# Side-chain swaps in a nanobody against a PqqD family protein

The target was a PqqD family protein from an unclassified Sphingomonas.

Target sequence: MTITDDMMISQTGNALSTEIDGEAVLIGLETGRYFGLDSIGTEIWRRIEQPCRLDRLCTDLAEAFEGDPAMITAETRAFLALLVERDLARAA

Starting nanobody: EVQLVESGGGLVQAGGSLGLSCSASGLIFSTNIMGWYRQAPGKQREFVARINPDGSPVYADTVKGRFTISRDNAKNTVYLQMNSLKPEDTAVYYCSSSPEPFIRYWGQGTLVTVSS

In silico complex, binder last:
């Protein structure tokens, strides 16, 4: 559950995904859960197709998107924690 | 499971009015921002209106003064009252909610057709 800055985040492969109007829609293969990602969530999802350090990811997102960097970081951590909880992402 | 179900779409003449509603389940409605988007044929989905938990609305410039978003927390329902409709308002209207960061749930959509 706790994800630290030095961990590598990657997709587990336990989801089918597609994009509708540039936003990802995911279904977890073991849970059957559907949900959509907004444009930022979709970008995060794309960036973790390959393993990515959490701190690097948060820094890159803060540079790529307008907004408060601390808020972007906090929301990114919460989002990734949810993906890990649902076995859609892995932190190592 | 989050479910959003829109209703109220139909055919209406230009200058007319139409009210949409969206019933929500599977989320804590009173604490969530609720919104409406629309997608015209061949165009990307665009923002129409959203309403904060405290009832404060935000509108796209193209609908300001004509559309009113409201919510009824007791009924887990968000509404979009559309007045002075124009043919360019023709679209599928989608209810949305984002109860978790970066995650968006959508309804199935309801078609609004505005004839000239």

All structures and binding outcomes described here were predicted by computation, not measured.

## Trial 1: P101Y/F102R

In the nanobody's CDR3 loop, Pro101 became tyrosine and Phe102 became arginine (numbering is sequential along each chain). The starting design had no reliable placement on the target, so neither old residue had assignable contacts. Computed binding went down. The variant could not be placed either, leaving the loss unexplained, and the starting design remained the current lead.

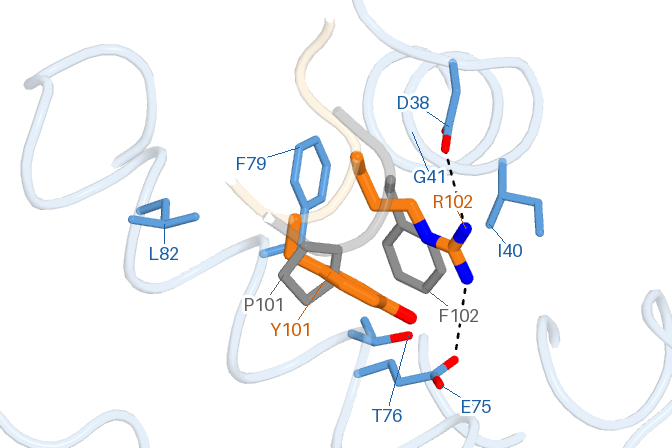
P101Y/F102R, with old side chains in gray, new ones in orange and target residues, including Asp38, Ile40 and Phe79, in blue. Dashes in these pictures mark polar contacts in a single prediction; the text follows the consensus of the predictions, so the two can differ.

## Trial 2: I103W

The neighbouring Ile103, also without assignable contacts, was replaced by tryptophan. This swap was predicted to stabilize the complex and was carried forward. The nanobody now took up a defined position, with Trp103 against the target's Phe35, Leu37, Phe79, Leu82 and Leu83. The broad indole ring probably filled this hydrophobic patch between strand and helix more fully than isoleucine could.

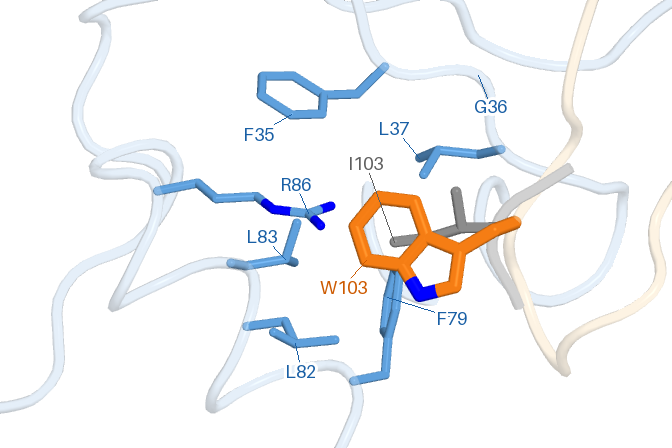
I103W among target residues including Phe35, Leu37, Phe79, Leu82 and Leu83.

## Trial 3: S98I

Ser98 in CDR3, which hydrogen-bonded to the target's Asp38, was changed to isoleucine. Computed binding fell below that of the current lead. Ile98 still touched Asp38 but made no hydrogen bond, and the binder's Phe102 lost contact with the target's Thr76. A branched hydrocarbon was probably a poor neighbour for the carboxylate.

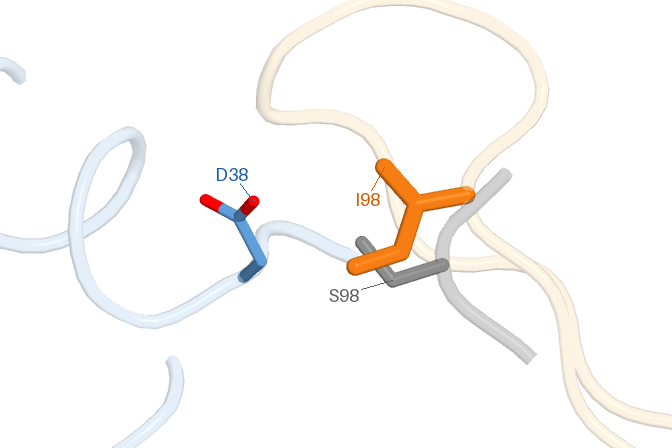
S98I beside the target's Asp38.

## Trial 4: I33T

Threonine replaced Ile33, a CDR1 residue with no consistent target contact. Computed binding was essentially unchanged, and the swap was not kept. Thr33 also stayed clear of the target, which may explain why a smaller, more polar side chain mattered so little.

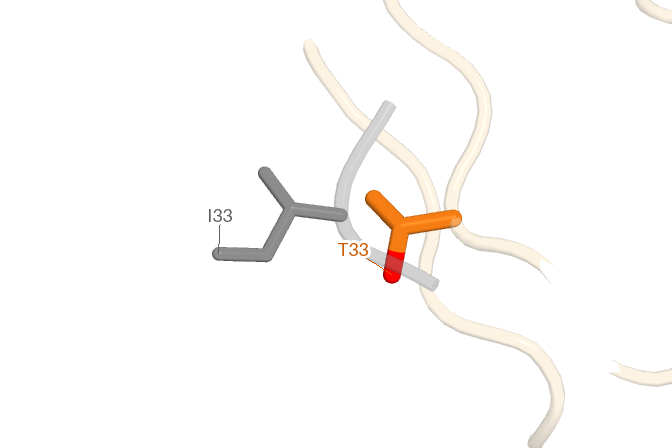
I33T, with no target residue near enough to be drawn.

## Trial 5: R104F

Arg104 in CDR3 formed a salt bridge with the target's Glu23 and a hydrogen bond between its backbone and that of the target's Gly36. Swapping it for phenylalanine was predicted to destabilize the complex. No dependable binding position remained, plausibly because an uncharged ring could not pair with Glu23.

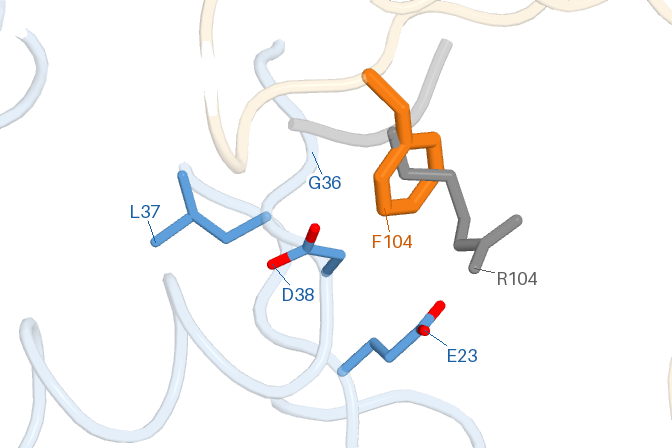
R104F with target residues Glu23, Gly36, Leu37 and Asp38.

## Trial 6: F102S

The binder's Phe102 was changed to serine. Its backbone had hydrogen-bonded to the target's Asp38, while its ring lay against the target's helical residues Ile40, Gly41, Ile44, Glu75, Thr76 and Phe79. Computed binding went down sharply, and the nanobody could no longer be placed with confidence. A small hydroxyl-bearing side chain presumably left this largely nonpolar pocket empty.

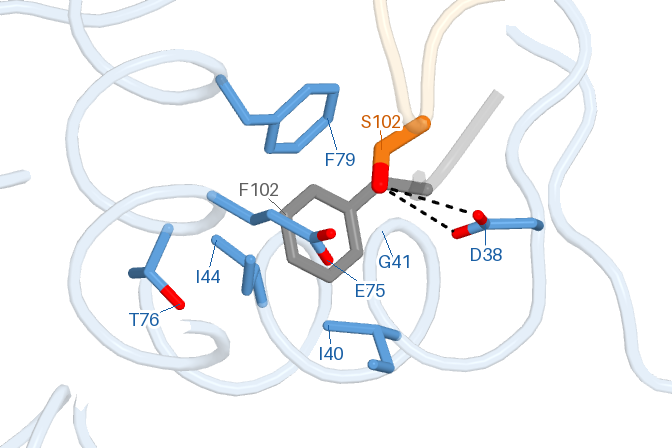
F102S with target residues including Asp38, Ile40, Ile44 and Phe79.

## Trial 7: W103N

Asparagine replaced the binder's Trp103, which had covered the target's Phe35, Leu37, Phe79, Leu82 and Leu83. The swap was predicted to destabilize the complex severely. As with isoleucine here, no clear binding mode emerged. A short, polar amide was probably unable to bury so wide a hydrophobic surface.

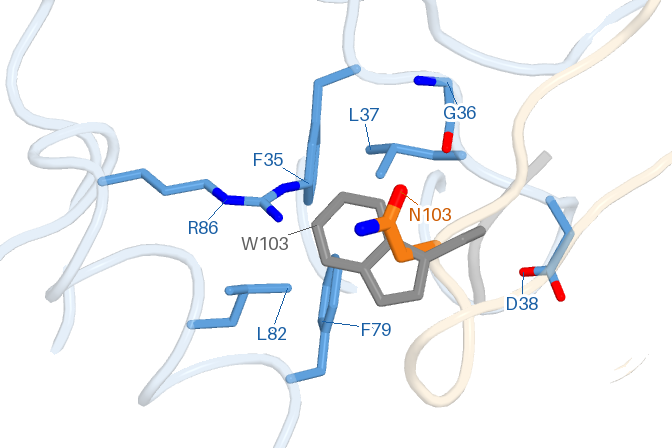
W103N with target residues including Phe35, Leu37, Phe79 and Leu82.

## Trial 8: F102Q

Glutamine was tried in place of the binder's Phe102, the occupant of the pocket around the target's Ile40, Ile44 and Phe79. A large drop in computed binding followed, and the arrangement of the complex became uncertain. Glutamine reaches further than serine, but its polar tip likely suited these hydrocarbon walls poorly.

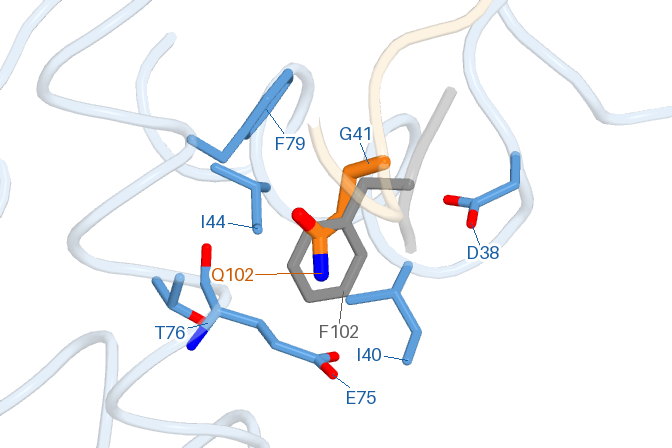
F102Q with target residues including Ile40, Ile44, Glu75 and Phe79.

## Trial 9: F102I

The binder's Phe102, whose ring sat between the target's Gly41 and Phe79, was swapped for isoleucine. Computed binding went far down, and no trustworthy placement was found. Hydrophobicity alone therefore seemed insufficient: isoleucine branches close to the backbone and lacks the reach of a phenyl ring.

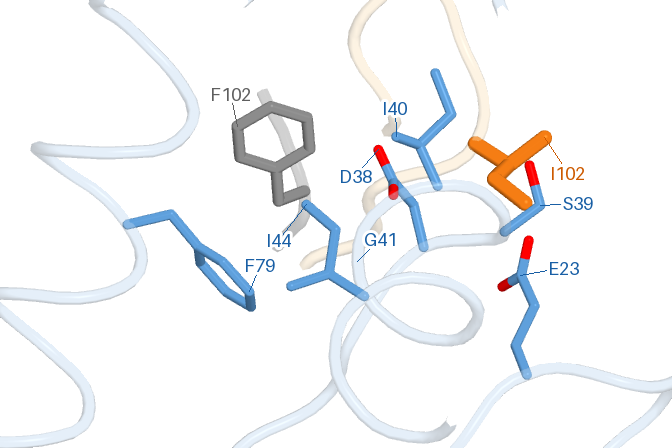
F102I, laid onto the earlier design's pose, with target residues including Asp38, Ile40, Gly41 and Phe79.

## Trial 10: F102L

Leucine took the place of the binder's Phe102, removing the ring from the target's Ile40, Gly41, Ile44 and Phe79. The complex was predicted to be strongly destabilized, again with no well-defined interface. Because leucine branches further out, isoleucine's branch point was unlikely to be the whole explanation. The pocket appeared to favor a flat aromatic group.

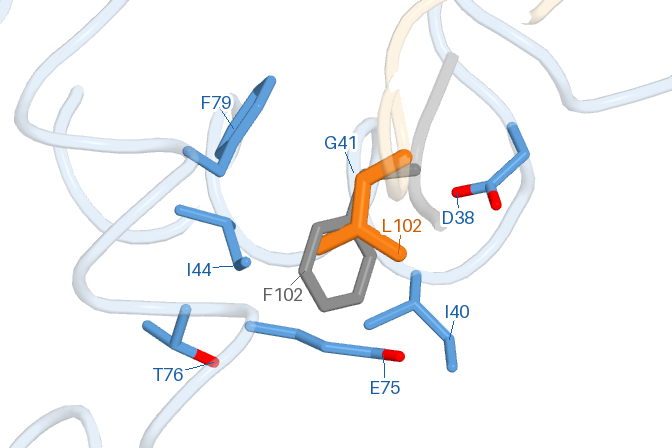
F102L with target residues including Ile40, Gly41, Ile44 and Phe79.

## Trial 11: S98D

The binder's Ser98, hydrogen-bonded to the target's Asp38, became aspartate. Computed binding went up, and S98D joined I103W in the current lead.

Asp98 itself made no persistent target contact. Elsewhere, the binder's Arg104 gained contact with the target's Asp38, and its Tyr105 with the target's Tyr34 and Phe35. The binder's Arg45 and Phe102 parted from the target's Ile20 and Thr76, respectively. Two nearby carboxylates would ordinarily repel, so the benefit was probably indirect, perhaps a resettling of CDR3 along the target strand that isoleucine had not produced.

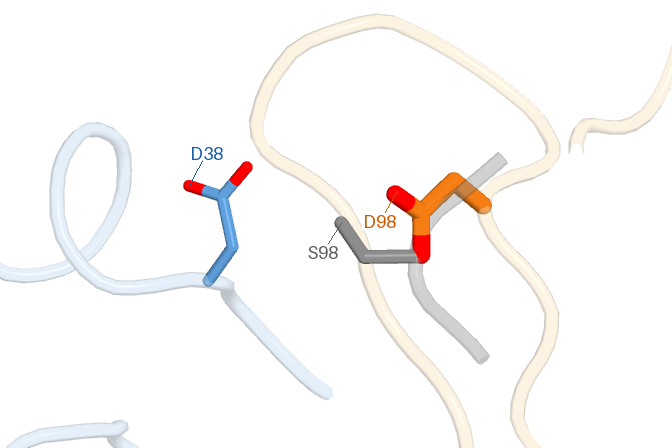
S98D beside the target's Asp38.

## Trial 12: F102R

Arginine alone was substituted for the binder's Phe102, which now touched the target's Ile40, Gly41, Ile44, Glu75 and Phe79 and shared a backbone hydrogen bond with Asp38. Against the current lead, computed binding went down steeply. The variant had no reliable docking position. Any attraction to Glu75 apparently could not offset losing the ring and bringing a charge into a mostly nonpolar pocket.

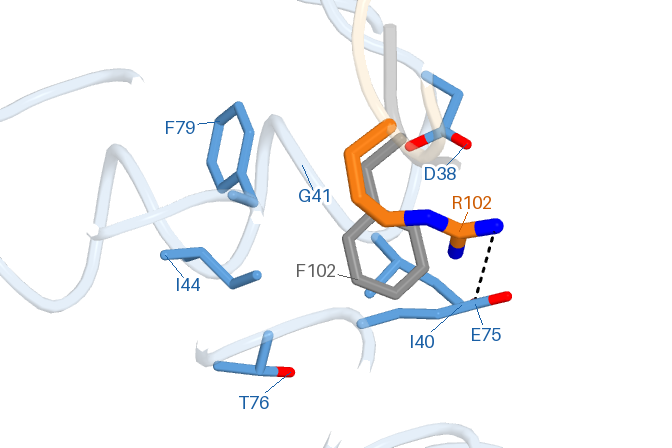
F102R with target residues including Asp38, Ile40, Glu75 and Phe79.

## Trial 13: R104K

Lysine replaced the binder's Arg104, which paired with the target's Glu23, bonded to the Gly36 backbone and rested against Asp38. This was predicted to destabilize the complex greatly.

Lys104 kept the salt bridge and backbone bond but not the Asp38 contact. The binder's Tyr105 left the target's Tyr34 and Phe35, and its Trp106 lost a hydrogen bond to Glu23. New links appeared, a salt bridge from binder Glu1 to target Arg33 and a hydrogen bond from Tyr105 to target Arg86, without compensating. Arginine's flat guanidinium group may have organized this region in a way that charge alone could not.

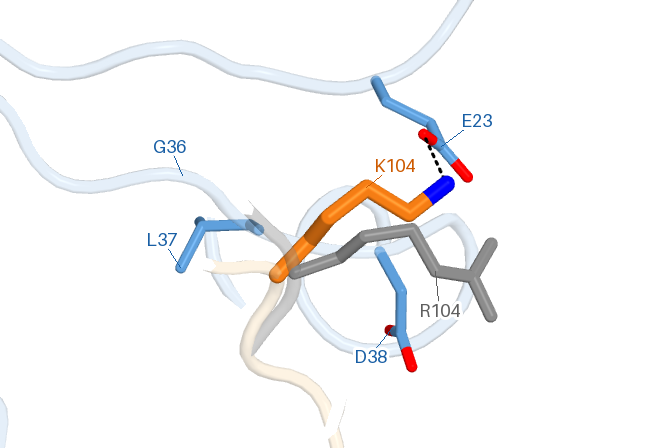
R104K with target residues Glu23, Gly36, Leu37 and Asp38.

## Trial 14: I33T/G55D

Ile33 in CDR1 became threonine and Gly55 in CDR2 became aspartate, neither having been in regular contact with the target. Computed binding stayed about level, and the current lead was retained. The new residues also lay outside the interface, consistent with their lack of effect.

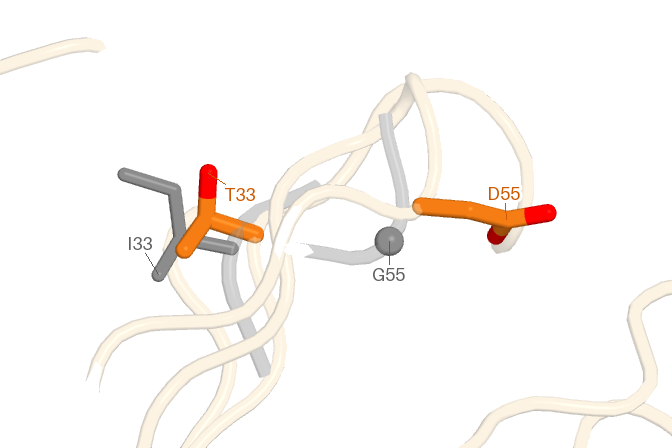
I33T/G55D, with no target residue close enough to be shown.

## Trial 15: R104Q

The binder's Arg104, in contact with the target's Glu23, Gly36 and Asp38, was changed to glutamine. Computed binding dropped heavily, and the nanobody's position became uncertain. Glutamine can donate hydrogen bonds, but it is shorter and neutral, so it probably could not stand in for arginine between two acidic residues.

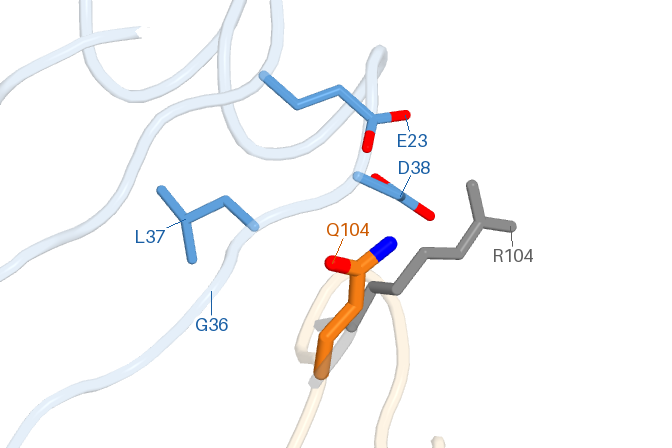
R104Q with target residues Glu23, Gly36, Leu37 and Asp38.

## Trial 16: N32S/N52T

Two asparagines without lasting target contacts were swapped, Asn32 in CDR1 for serine and Asn52 in CDR2 for threonine. Together the swaps were predicted to stabilize the complex, and both entered the current lead. Neither new residue engaged the target consistently, so the contacts did not explain the gain, and it could not be assigned to either swap alone.

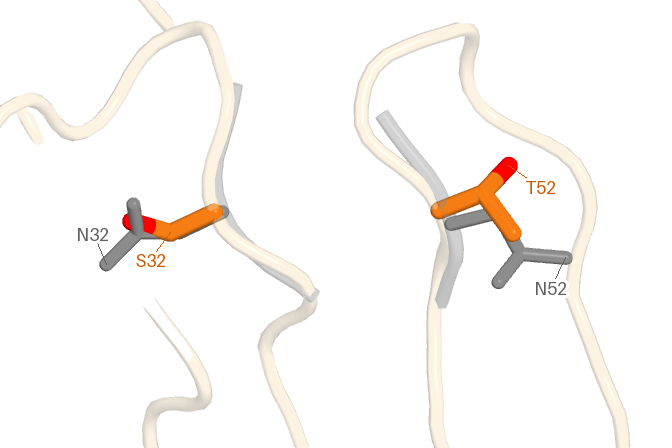
N32S/N52T, with no target residue near enough to appear.

## Trial 17: R104K

In the updated lead, the binder's Arg104 still met the target's Glu23, Gly36 and Asp38, and it was swapped for lysine. Computed binding again went down by a wide margin.

This time Lys104 kept all three partners, and the binder's Phe102 gained a backbone hydrogen bond to Asp38. The binder's Asp98, which in the current lead lay near the like-charged Asp38, no longer did so. However, the salt bridge from binder Arg45 to target Asp21 was lost, as was the contact of binder Glu100 with target Leu82. The two lysine variants lost different contacts, so no single one explained both results, although both suggested that arginine's shape mattered.

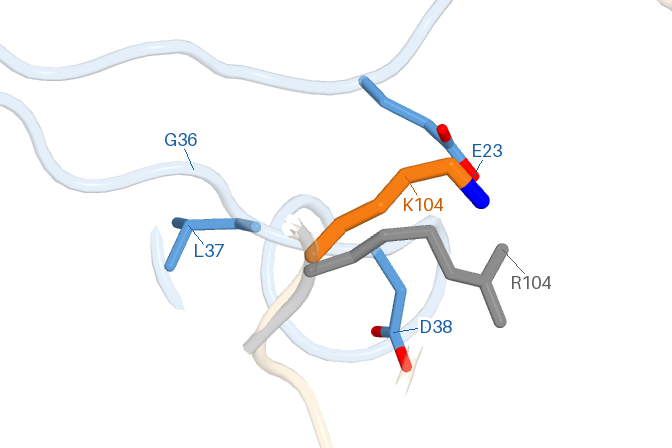
R104K alongside the target's Glu23, Gly36, Leu37 and Asp38.

## Trial 18: F102P/Y105L

Proline replaced the binder's Phe102, seated in the helical pocket, and leucine replaced Tyr105, which lay along the target's Tyr34, Phe35 and Gly36. The pair was predicted to destabilize the complex markedly, leaving no credible binding position. Proline lacks both an aromatic ring and a backbone amide hydrogen, so it may have disrupted pocket filling and the bond to the target's Asp38, but the two swaps' effects could not be separated.

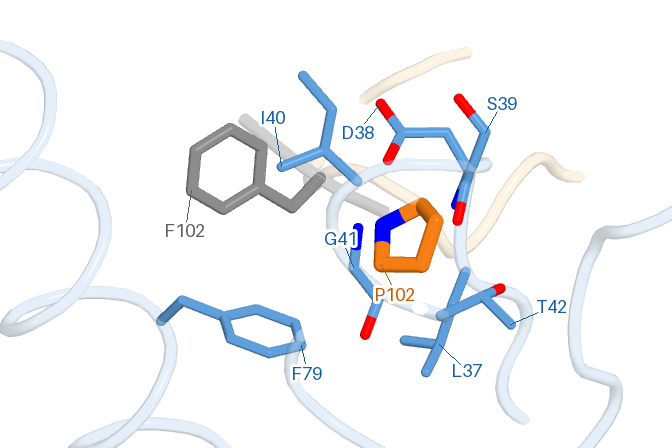
F102P, laid onto the earlier design's pose, with target residues including Asp38, Ile40, Gly41 and Phe79.

## Trial 19: Y105D

The binder's Tyr105, resting on the target strand from Tyr34 to Gly36, was changed to aspartate. The result was a large fall in computed binding. Asp105 only grazed Gly36, and the binder's Glu100 lost contact with the target's Leu82. A short, charged side chain probably could not cover the surface that the ring had.

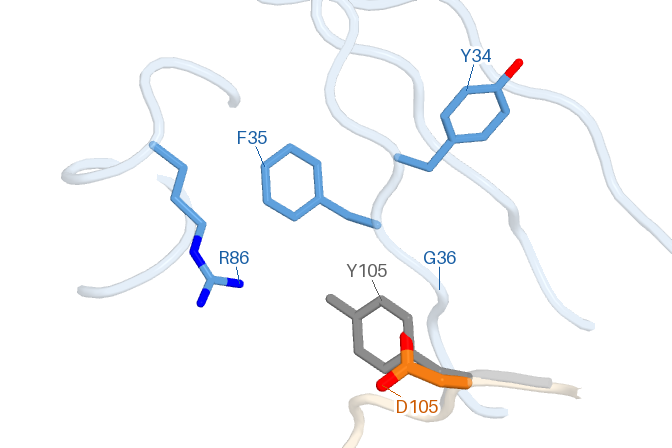
Y105D with target residues Tyr34, Phe35, Gly36 and Arg86.

## The design carrying N32S/N52T/S98D/I103W

The best design overall combined N32S, N52T, S98D and I103W. Its computed binding was far above that of the start, and its interface was predicted with confidence.

Final sequence: EVQLVESGGGLVQAGGSLGLSCSASGLIFSTSIMGWYRQAPGKQREFVARITPDGSPVYADTVKGRFTISRDNAKNTVYLQMNSLKPEDTAVYYCSSDPEPFWRYWGQGTLVTVSS

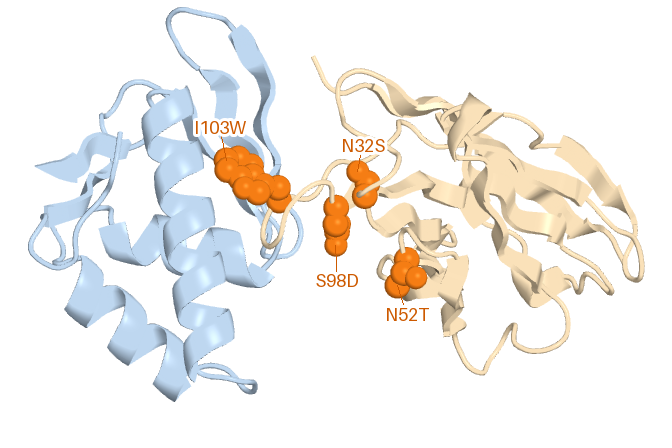
The whole final complex, with the target in pale blue, the binder in pale orange and side chains that differ from the start as orange spheres.

## What the predictions favored

The modelled interface rested mainly on CDR3 residues 102 to 105, whose backbone bonded to the target's Gly36 and Asp38. The predictions favored phenylalanine at 102 for the pocket around the target's Ile40, Ile44 and Phe79, and tryptophan at 103 for the adjoining hydrophobic patch. They favored arginine at 104 to pair with the target's Glu23, and tyrosine at 105 to cover the target's Tyr34 to Gly36. The binder's framework added polar support, from Arg45 to target Asp21 and from Trp106 to Glu23.

At binder position 98, aspartate was preferred to serine and isoleucine despite the nearby negative charge, while N32S/N52T helped as a pair for no evident reason. The swaps to avoid, on these predictions, were aliphatic, polar or charged replacements for Phe102, smaller side chains at 103, aspartate at 105, and every tested substitute for Arg104, including lysine.